Q: The target is 10414_t:CDS:1 from Diversisporales: MEKSMASYIPHFIIPDCDHILFEKTALANPHSFYRMNLIQGRLEIMPLTVFGEPDEAESNIIADIVIWCRANRNLVGHHGGSQGAYRLRDGNILGPNASVVLRTRWDALSISDQQKFPRVAPNFVVELRSTGNSPQDVHRKMLLWINAGIC

The starting minibinder is: MRKLRFALALALDFLARGFSVIMTSYDDDEFEVIPGDPEDPGEAVYFEVVPDDDGSPSLRLVRRRRRR

Co-folded model of the target and the binder:
């Protein structure tokens, strides 16, 4: 009956994944159309983009963020798009659609902690629902960011 | 999208003021902007964008979430 339930794409889940296996898997599969998240010891793989509408919204958000970052260089240490991910203190590795790390957090990292999957919670993240995700999927992601101490 | 640009402008204003911020888009017209509490980084403050009587967007405090 509810037509929206049929449009969601299920996540592909690999159990028993640690951060070492996550990093090896992600680095071995560069340029994929999939986003990878490590959540409570499980590797979740989901499509990066399904249709054009989420892609346009993402592009507009990233462009506006970059413009803001360039206007506020004294505040910004790092900004990223949907291909980045962050290693968080709870052991999760999460990739948002867009992010900003302010200079105070970014400059506190060692050079090695800035590489690959930076060991920092961003100051700003954007999570956009794609047509392949349920609203509950996006809400769960928001709660994961809160639990990791971003807010 | 007028509402998306409003939500982003609000989120960036909070960020410039030193808050950590989560911006979530559920649909084209449904957004949440959740600034953190700079005095207590483990506590989130939630606002939602709601229309006023004249249709203008406004903010409503939804709740504070305490992390232990």
């Amino acid at each position: 009956m509810e037509k929206s339930m049929a449009s969601y794409i299920p996540h592909f889940i690999i159990p028993d994944c640690d951060h070492i296996l996550f990093e090896k898997t992600a680095l071995a599969n560069p340029h994929s159309f999939y986003r990878m998240n490590l959540i409570q010891g499980r590797l979740e793989i989901m499509p990066l983009t399904v249709f054009g509408e989420p892609d346009e919204a993402e592009s507009n958000i990233i462009a506006d963020i970059v413009i803001w970052c360039r206007a506020n260089r004294n505040l910004v240490g790092h900004h990223g798009g949907s291909q980045g991910a962050y290693r968080l203190r709870d052991g999760n590795i999460l990739g948002p659609n867009a992010s900003v790390v302010l200079r105070t957090r970014w400059d506190a990292l060692s050079i090695s902690d800035q590489q690959k999957f930076p060991r920092v919670a961003p100051n700003f993240v954007v999570e956009l629902r794609s047509t392949g995700n349920s609203p509950q999927d996006v809400h769960r992601k928001m709660l994961l960011w809160i639990n990791a101490g971003i807010c | 999208m007028r509402k998306l640009r409003f939500a982003l402008a609000l989120a960036l204003d909070f960020l410039a003021r030193g808050f950590s911020v989560i911006m979530t888009s559920y649909d084209d017209d449904e957004f949440e902007v959740i600034p953190g509490d700079p005095e207590d980084p483990g506590e989130a403050v939630y606002f939602e964008v709601v229309p006023d009587d004249d249709g203008s967007p406004s903010l409503r405090l939804v709740r504070r979430r305490r992390r232990r």

A: The structures and binding effects that follow, however plausible, are computed rather than measured.

Q: With the starting design as the template, is any binding benefit predicted from V21G/A44I? Binder V21, in strand 1, pairs with the backbone of target N123 and V125 and touches F124. A44, in strand 3, has no steady contact.

A: None. It's a predicted liability, with no reliable bound pose. Glycine may loosen the pairing strand, though A44I could also be responsible.

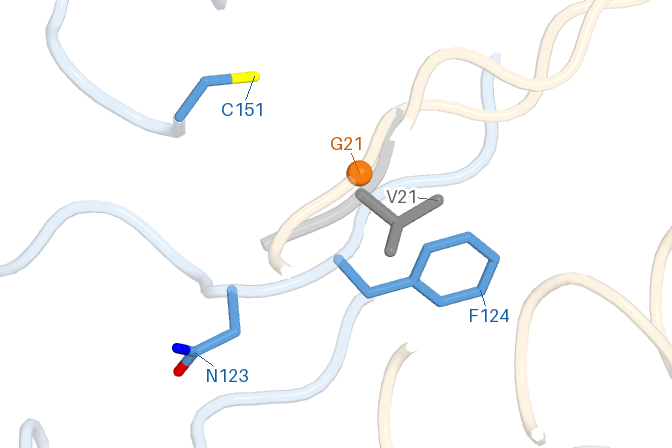
V21G near target N123, F124 and C151, with the old side chain gray, the new one orange and target residues blue. In every panel, a dashed line is a polar contact in that particular model; only those that persist from model to model count as bonds in the text.

Q: Tighter or looser after I34D/G36D/Y46W? In strand 2, I34 meets target M142 and G36 grazes C151. Y46, in strand 3, rests on target I146.

A: Looser, by prediction, and no dependable pose emerges. Aspartates probably suit this greasy surface poorly, but the bulkier tryptophan is also a suspect.

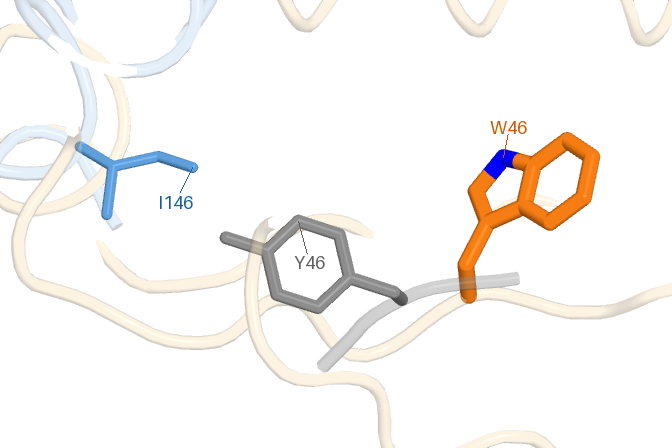
Y46W, laid onto the earlier design's pose, beside target I146.

Q: Up, down or flat for L4T/M23A/Y26F? Helix residue L4 touches target I61. In strand 1, M23 covers target F124 and V126, while Y26 contacts P135, V138 and H139, hydrogen-bonding to H139.

A: Predicted binding goes down. T4 still reaches target I61, but A23 keeps only its backbone pairing, and F26 loses P135 and H139. Thinner packing along the strand is a likely cause.

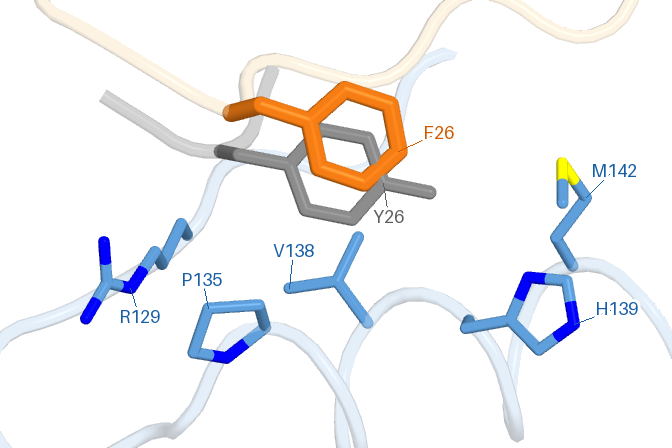
Y26F among target R129, P135, V138, H139 and M142.

Q: Keep, cut or indifferent on L8K/S25T/E32G? Helix residue L8 nestles against target I61, D64, I65 and F124. S25, in strand 1, pairs with target E127 and R129 and touches L128. E32, in strand 2, brushes target M142.

A: Cut; predicted binding worsens, without a convincing pose. Lysine brings charge into a mostly nonpolar patch, but any of these substitutions could be at fault.

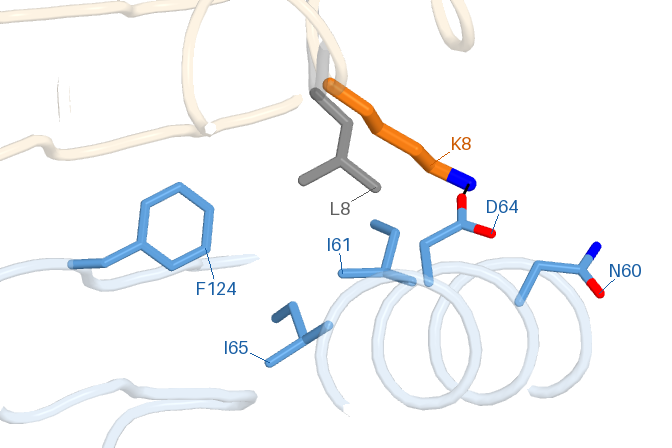
L8K beside target N60, I61, D64, I65 and F124.

Q: Could S25T alone, at that pairing position beside target L128, boost affinity?

A: No, it is predicted to reduce binding, again with no trustworthy pose. Threonine's branch next to the backbone may crowd the paired strands. This could account for the previous result without implicating L8K.

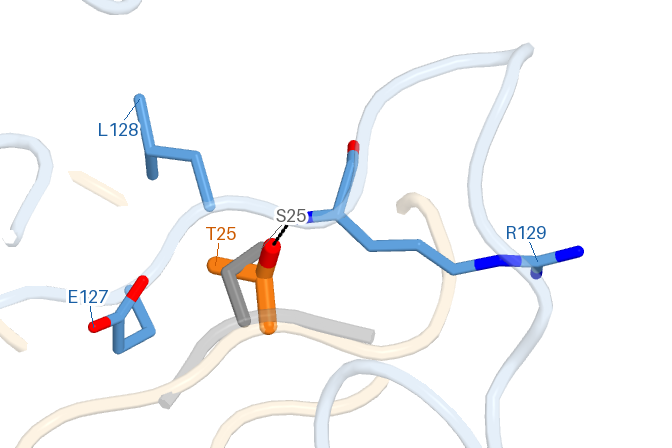
S25T beside target E127, L128 and R129.

Q: Any benefit from A11V/Y26N/R67M? Helix residue A11 touches target F124, Y26 lies against P135, V138 and H139, and loop residue R67 meets N147.

A: None. It's a large predicted liability, and the pose is unresolved. Losing the ring at 26 or crowding target F124 with valine could each contribute.

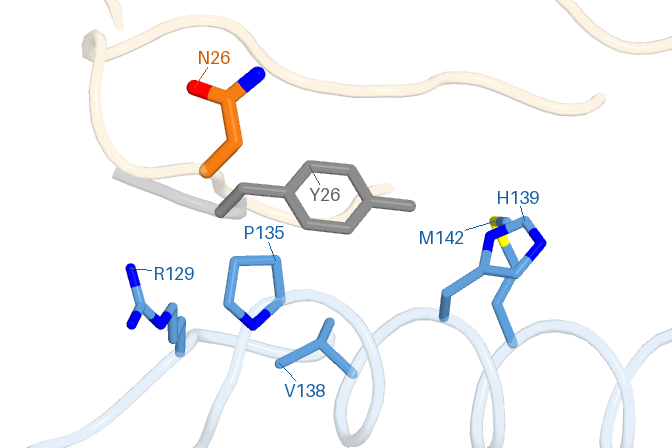
Y26N among target R129, P135, V138, H139 and M142.

Q: Tighter or looser after M23Y, where methionine covers target F124 and V126?

A: Neither, really, in the prediction. Tyrosine keeps those contacts and the backbone pairing, but the pose shifts. Binder I22 and E32 gain target M142, while I22 loses V125, W145 and C151. The ring seems tolerated at the price of rearrangement.

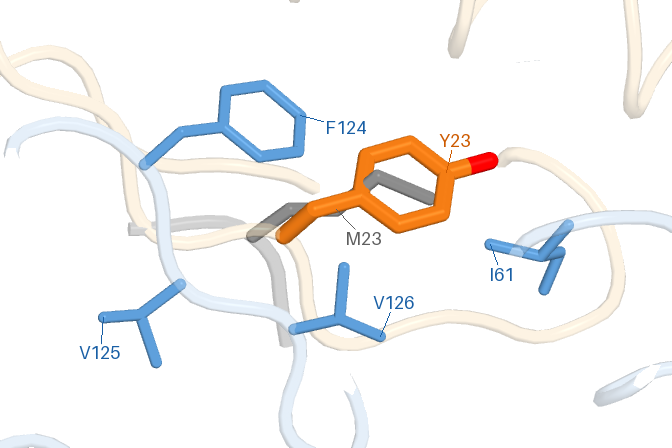
M23Y near target I61, F124, V125 and V126.

Q: Up, down or flat for V21L/Y26F? V21 touches target F124, and Y26 hydrogen-bonds to H139.

A: Down, as modelled. L21 retains valine's contacts. F26 still touches target P135 and H139 but loses V138 and that hydrogen bond. The missing hydroxyl may matter, as may leucine's weaker preference for strands.

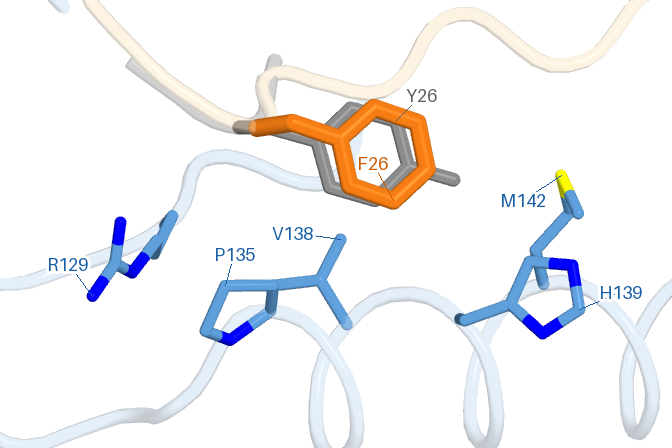
Y26F with target R129, P135, V138, H139 and M142.

Q: What's the call on L12D/G36E? Helix residue L12 sits against target W68 and F124, and G36 skims C151.

A: Cut; predicted binding worsens sharply, with no credible pose. Both substitutions put acids against nonpolar groups, where shedding water is probably costly.

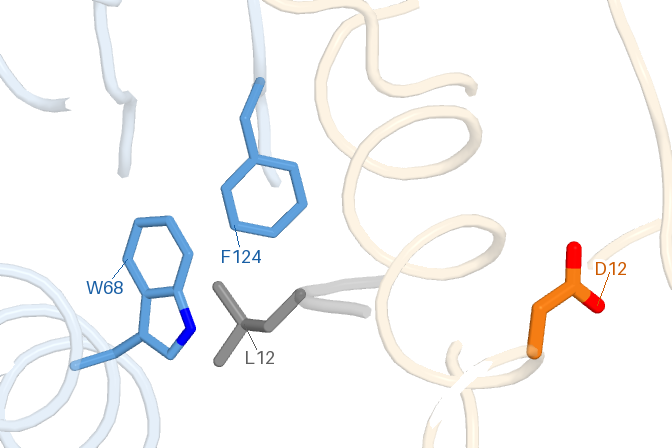
L12D, laid onto the earlier design's pose, beside target W68 and F124.

Q: Could M23R/S25K boost affinity? M23 rests on target F124 and V126, and S25 on L128.

A: No, a large drop is predicted, and no pose is well supported. Burying arginine in the nonpolar site at 23 is a plausible cause; lysine's part is unclear.

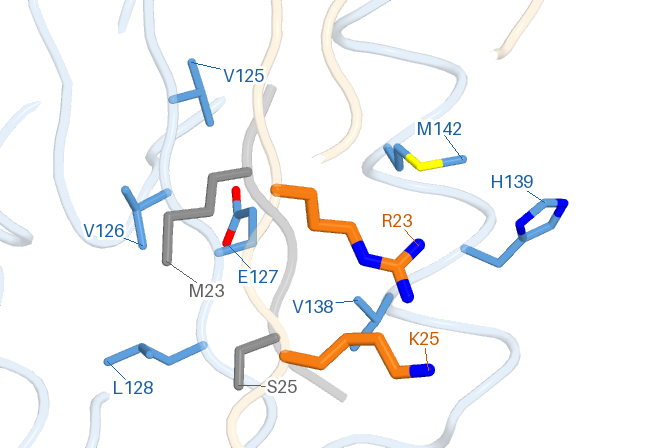
M23R/S25K near target V125, V126, E127, L128, V138, H139 and M142.

Q: Any benefit from L12V/R67T? L12 contacts target W68 and F124, and R67 contacts N147.

A: No predicted benefit, no harm. V12 keeps target W68 but loses F124, and T67 has no steady partner. A smaller hydrophobe apparently suffices at 12, and arginine's contact looks dispensable.

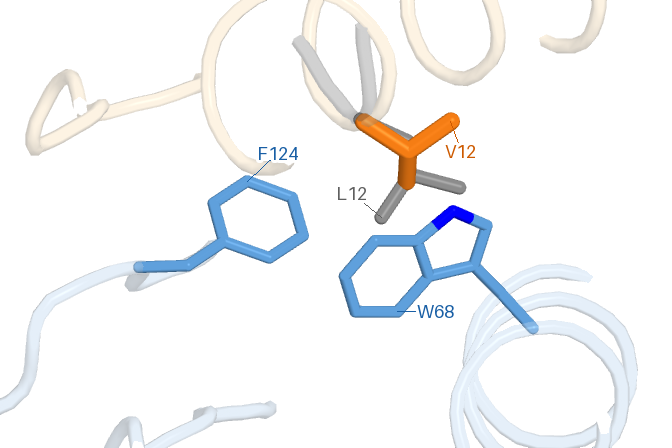
L12V beside target W68 and F124.

Q: Tighter or looser after G36I, where the strand 2 glycine hardly reaches target C151?

A: Much tighter, by prediction, and this variant becomes the template. I36 settles against target C151, as do binder S20 and P41, while I22 trades C151 for M142. Isoleucine likely fills a nonpolar gap and steadies its strand. Binder Y26 loses its hydrogen bond to target H139, so that bond seems inessential.

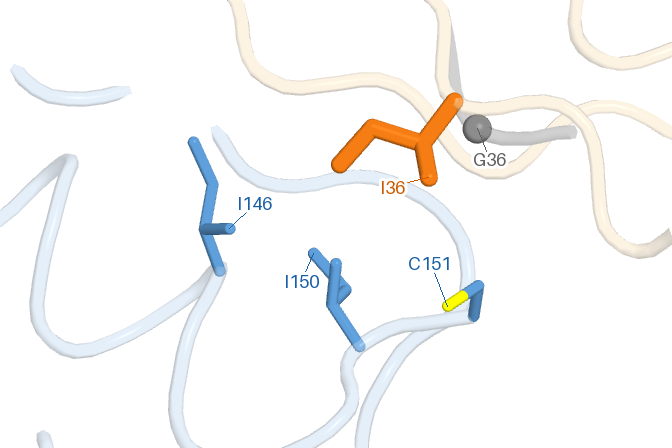
G36I beside target I146, I150 and C151.

Q: Up, down or flat for V21F/M23K/R64Y? V21 and M23 both pair with the target's strand and touch its F124. Binder R64, in strand 4, has no steady contact.

A: Far down in the prediction, with no reliable pose. Lysine at 23, like arginine earlier, may bury a charge, and phenylalanine may overfill position 21. Their effects can't be separated.

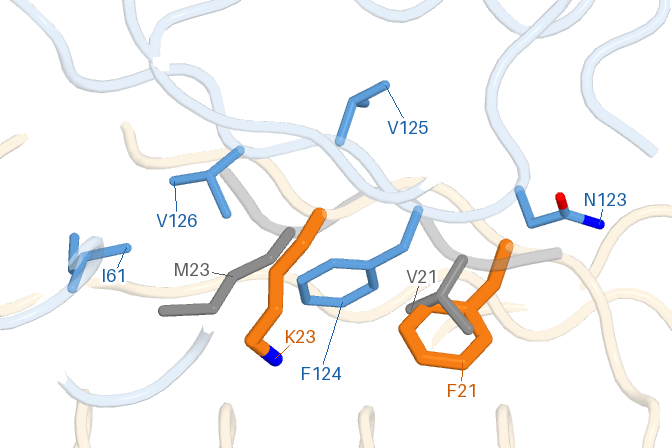
M23K and V21F near target I61, N123, F124, V125 and V126.

Q: Keep, cut or indifferent on L8A/Y46Q? L8 contacts target I61, D64, I65 and F124, and Y46 now touches M142.

A: Indifferent; predicted binding is flat, so the template stays. Neither new residue holds a steady contact, while binder M1 gains target E56 and M23 regains V126. Those gains may compensate, or L8 and Y46 may matter less than their contacts suggest.

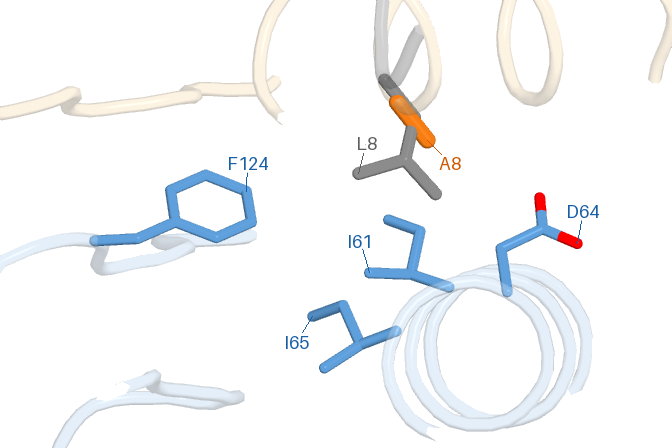
L8A near target I61, D64, I65 and F124.

Q: Could M23L/E32Y/R65Y boost affinity? M23 touches target F124, while binder E32 and strand 4's R65 have no steady partners.

A: Yes, it is predicted to boost binding, and all three substitutions enter the template. L23 covers target F124 and V126. Y65 lies against target L143 and I146 and hydrogen-bonds to N147, while Y32 makes no steady contact. Binder Y26 also recovers its bond to target H139. Broader nonpolar coverage likely helps, though no substitution earns sole credit.

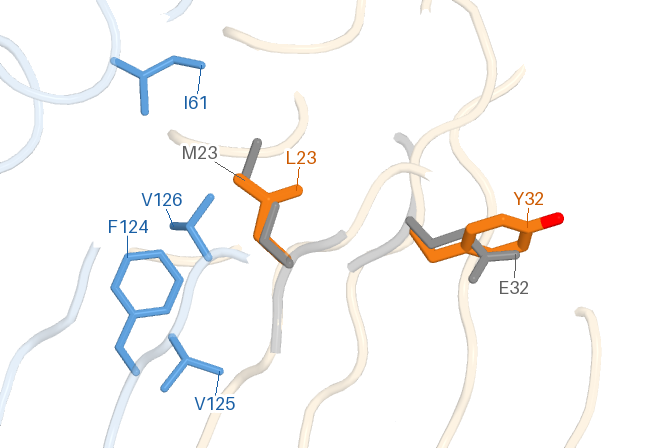
M23L and E32Y, with target I61, F124, V125 and V126.

Q: Any benefit from L12N/Y26E? L12 meets target W68 and F124, and Y26 contacts P135, V138 and H139.

A: None. It's a predicted liability. N12 keeps only target W68, E26 loses H139, and binder L15 slips off target V100 and L102. Polar side chains probably cover these surfaces less well.

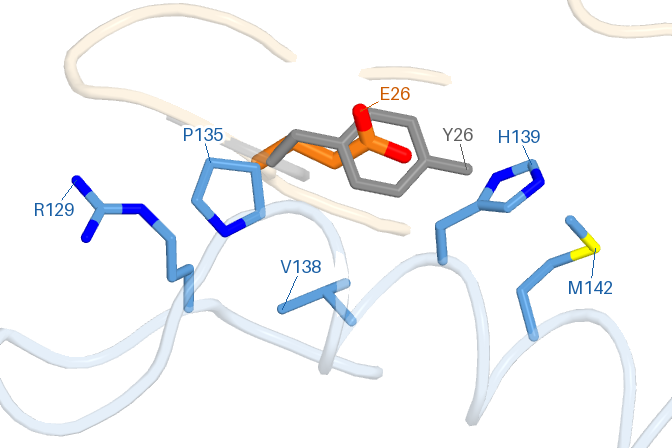
Y26E among target R129, P135, V138, H139 and M142.

Q: Tighter or looser after L4Y/S25R? L4 touches target I61, and S25 pairs with E127 and R129 beside L128.

A: Tighter, as modelled, and both are carried forward. Y4 keeps target I61 and adds a hydrogen bond to D64. R25 preserves the pairing, forms a salt bridge with target D55 and hydrogen-bonds to R129's backbone. Either could drive the gain. Unlike threonine, arginine is slender near the backbone, which suggests the earlier M23R/S25K loss owed more to position 23.

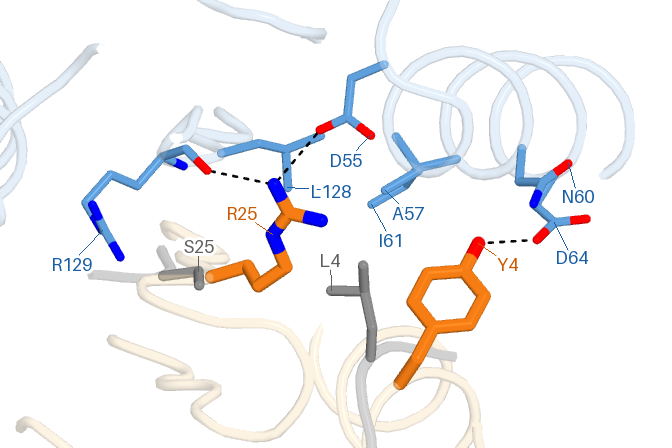
S25R and L4Y near target D55, A57, N60, I61, D64, L128 and R129.

Q: Which design is best overall?

A: That last variant, L4Y/M23L/S25R/E32Y/G36I/R65Y relative to the start. It has a confidently modelled interface and far better predicted binding: MRKYRFALALALDFLARGFSVILTRYDDDEFYVIPIDPEDPGEAVYFEVVPDDDGSPSLRLVRRYRRR

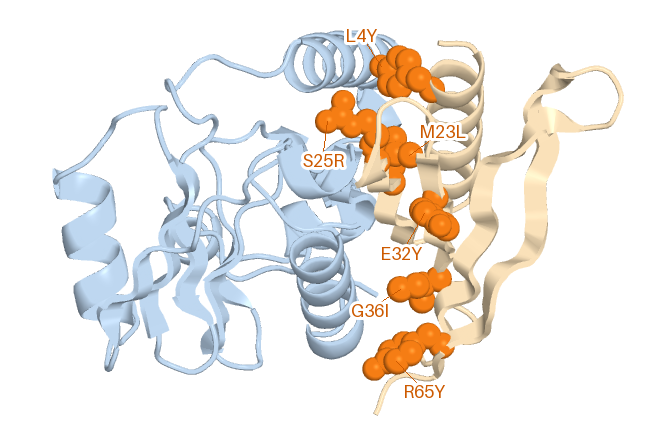
The whole final complex, with the target pale blue, the binder pale orange and side chains that differ from the start as orange spheres.

Q: What does this target want from a binder?

A: The predictions favor a strand, binder positions 21 to 26, paired with target N123 through R129 and flanked by nonpolar packing. Along it they favor valine at 21, an uncharged hydrophobe such as leucine at 23, arginine at 25 reaching target D55, and tyrosine at 26 against P135, V138 and H139.

On one flank, hydrophobic binder residues 12 and 15 cover target W68 and F124, with tyrosine at 4 reaching D64. On the other, isoleucine at 36 against target I150 and C151 gives the clearest single gain, and tyrosine at 65 extends coverage to L143, I146 and N147. Binder positions 8, 46 and 67 appear more forgiving.

The predictions disfavor threonine at 25. Less certainly, since these came in combinations, they argue against glycine or larger residues at 21, alanine or positive charge at 23, replacing Y26, polar residues at 12, and acids at 34 or 36.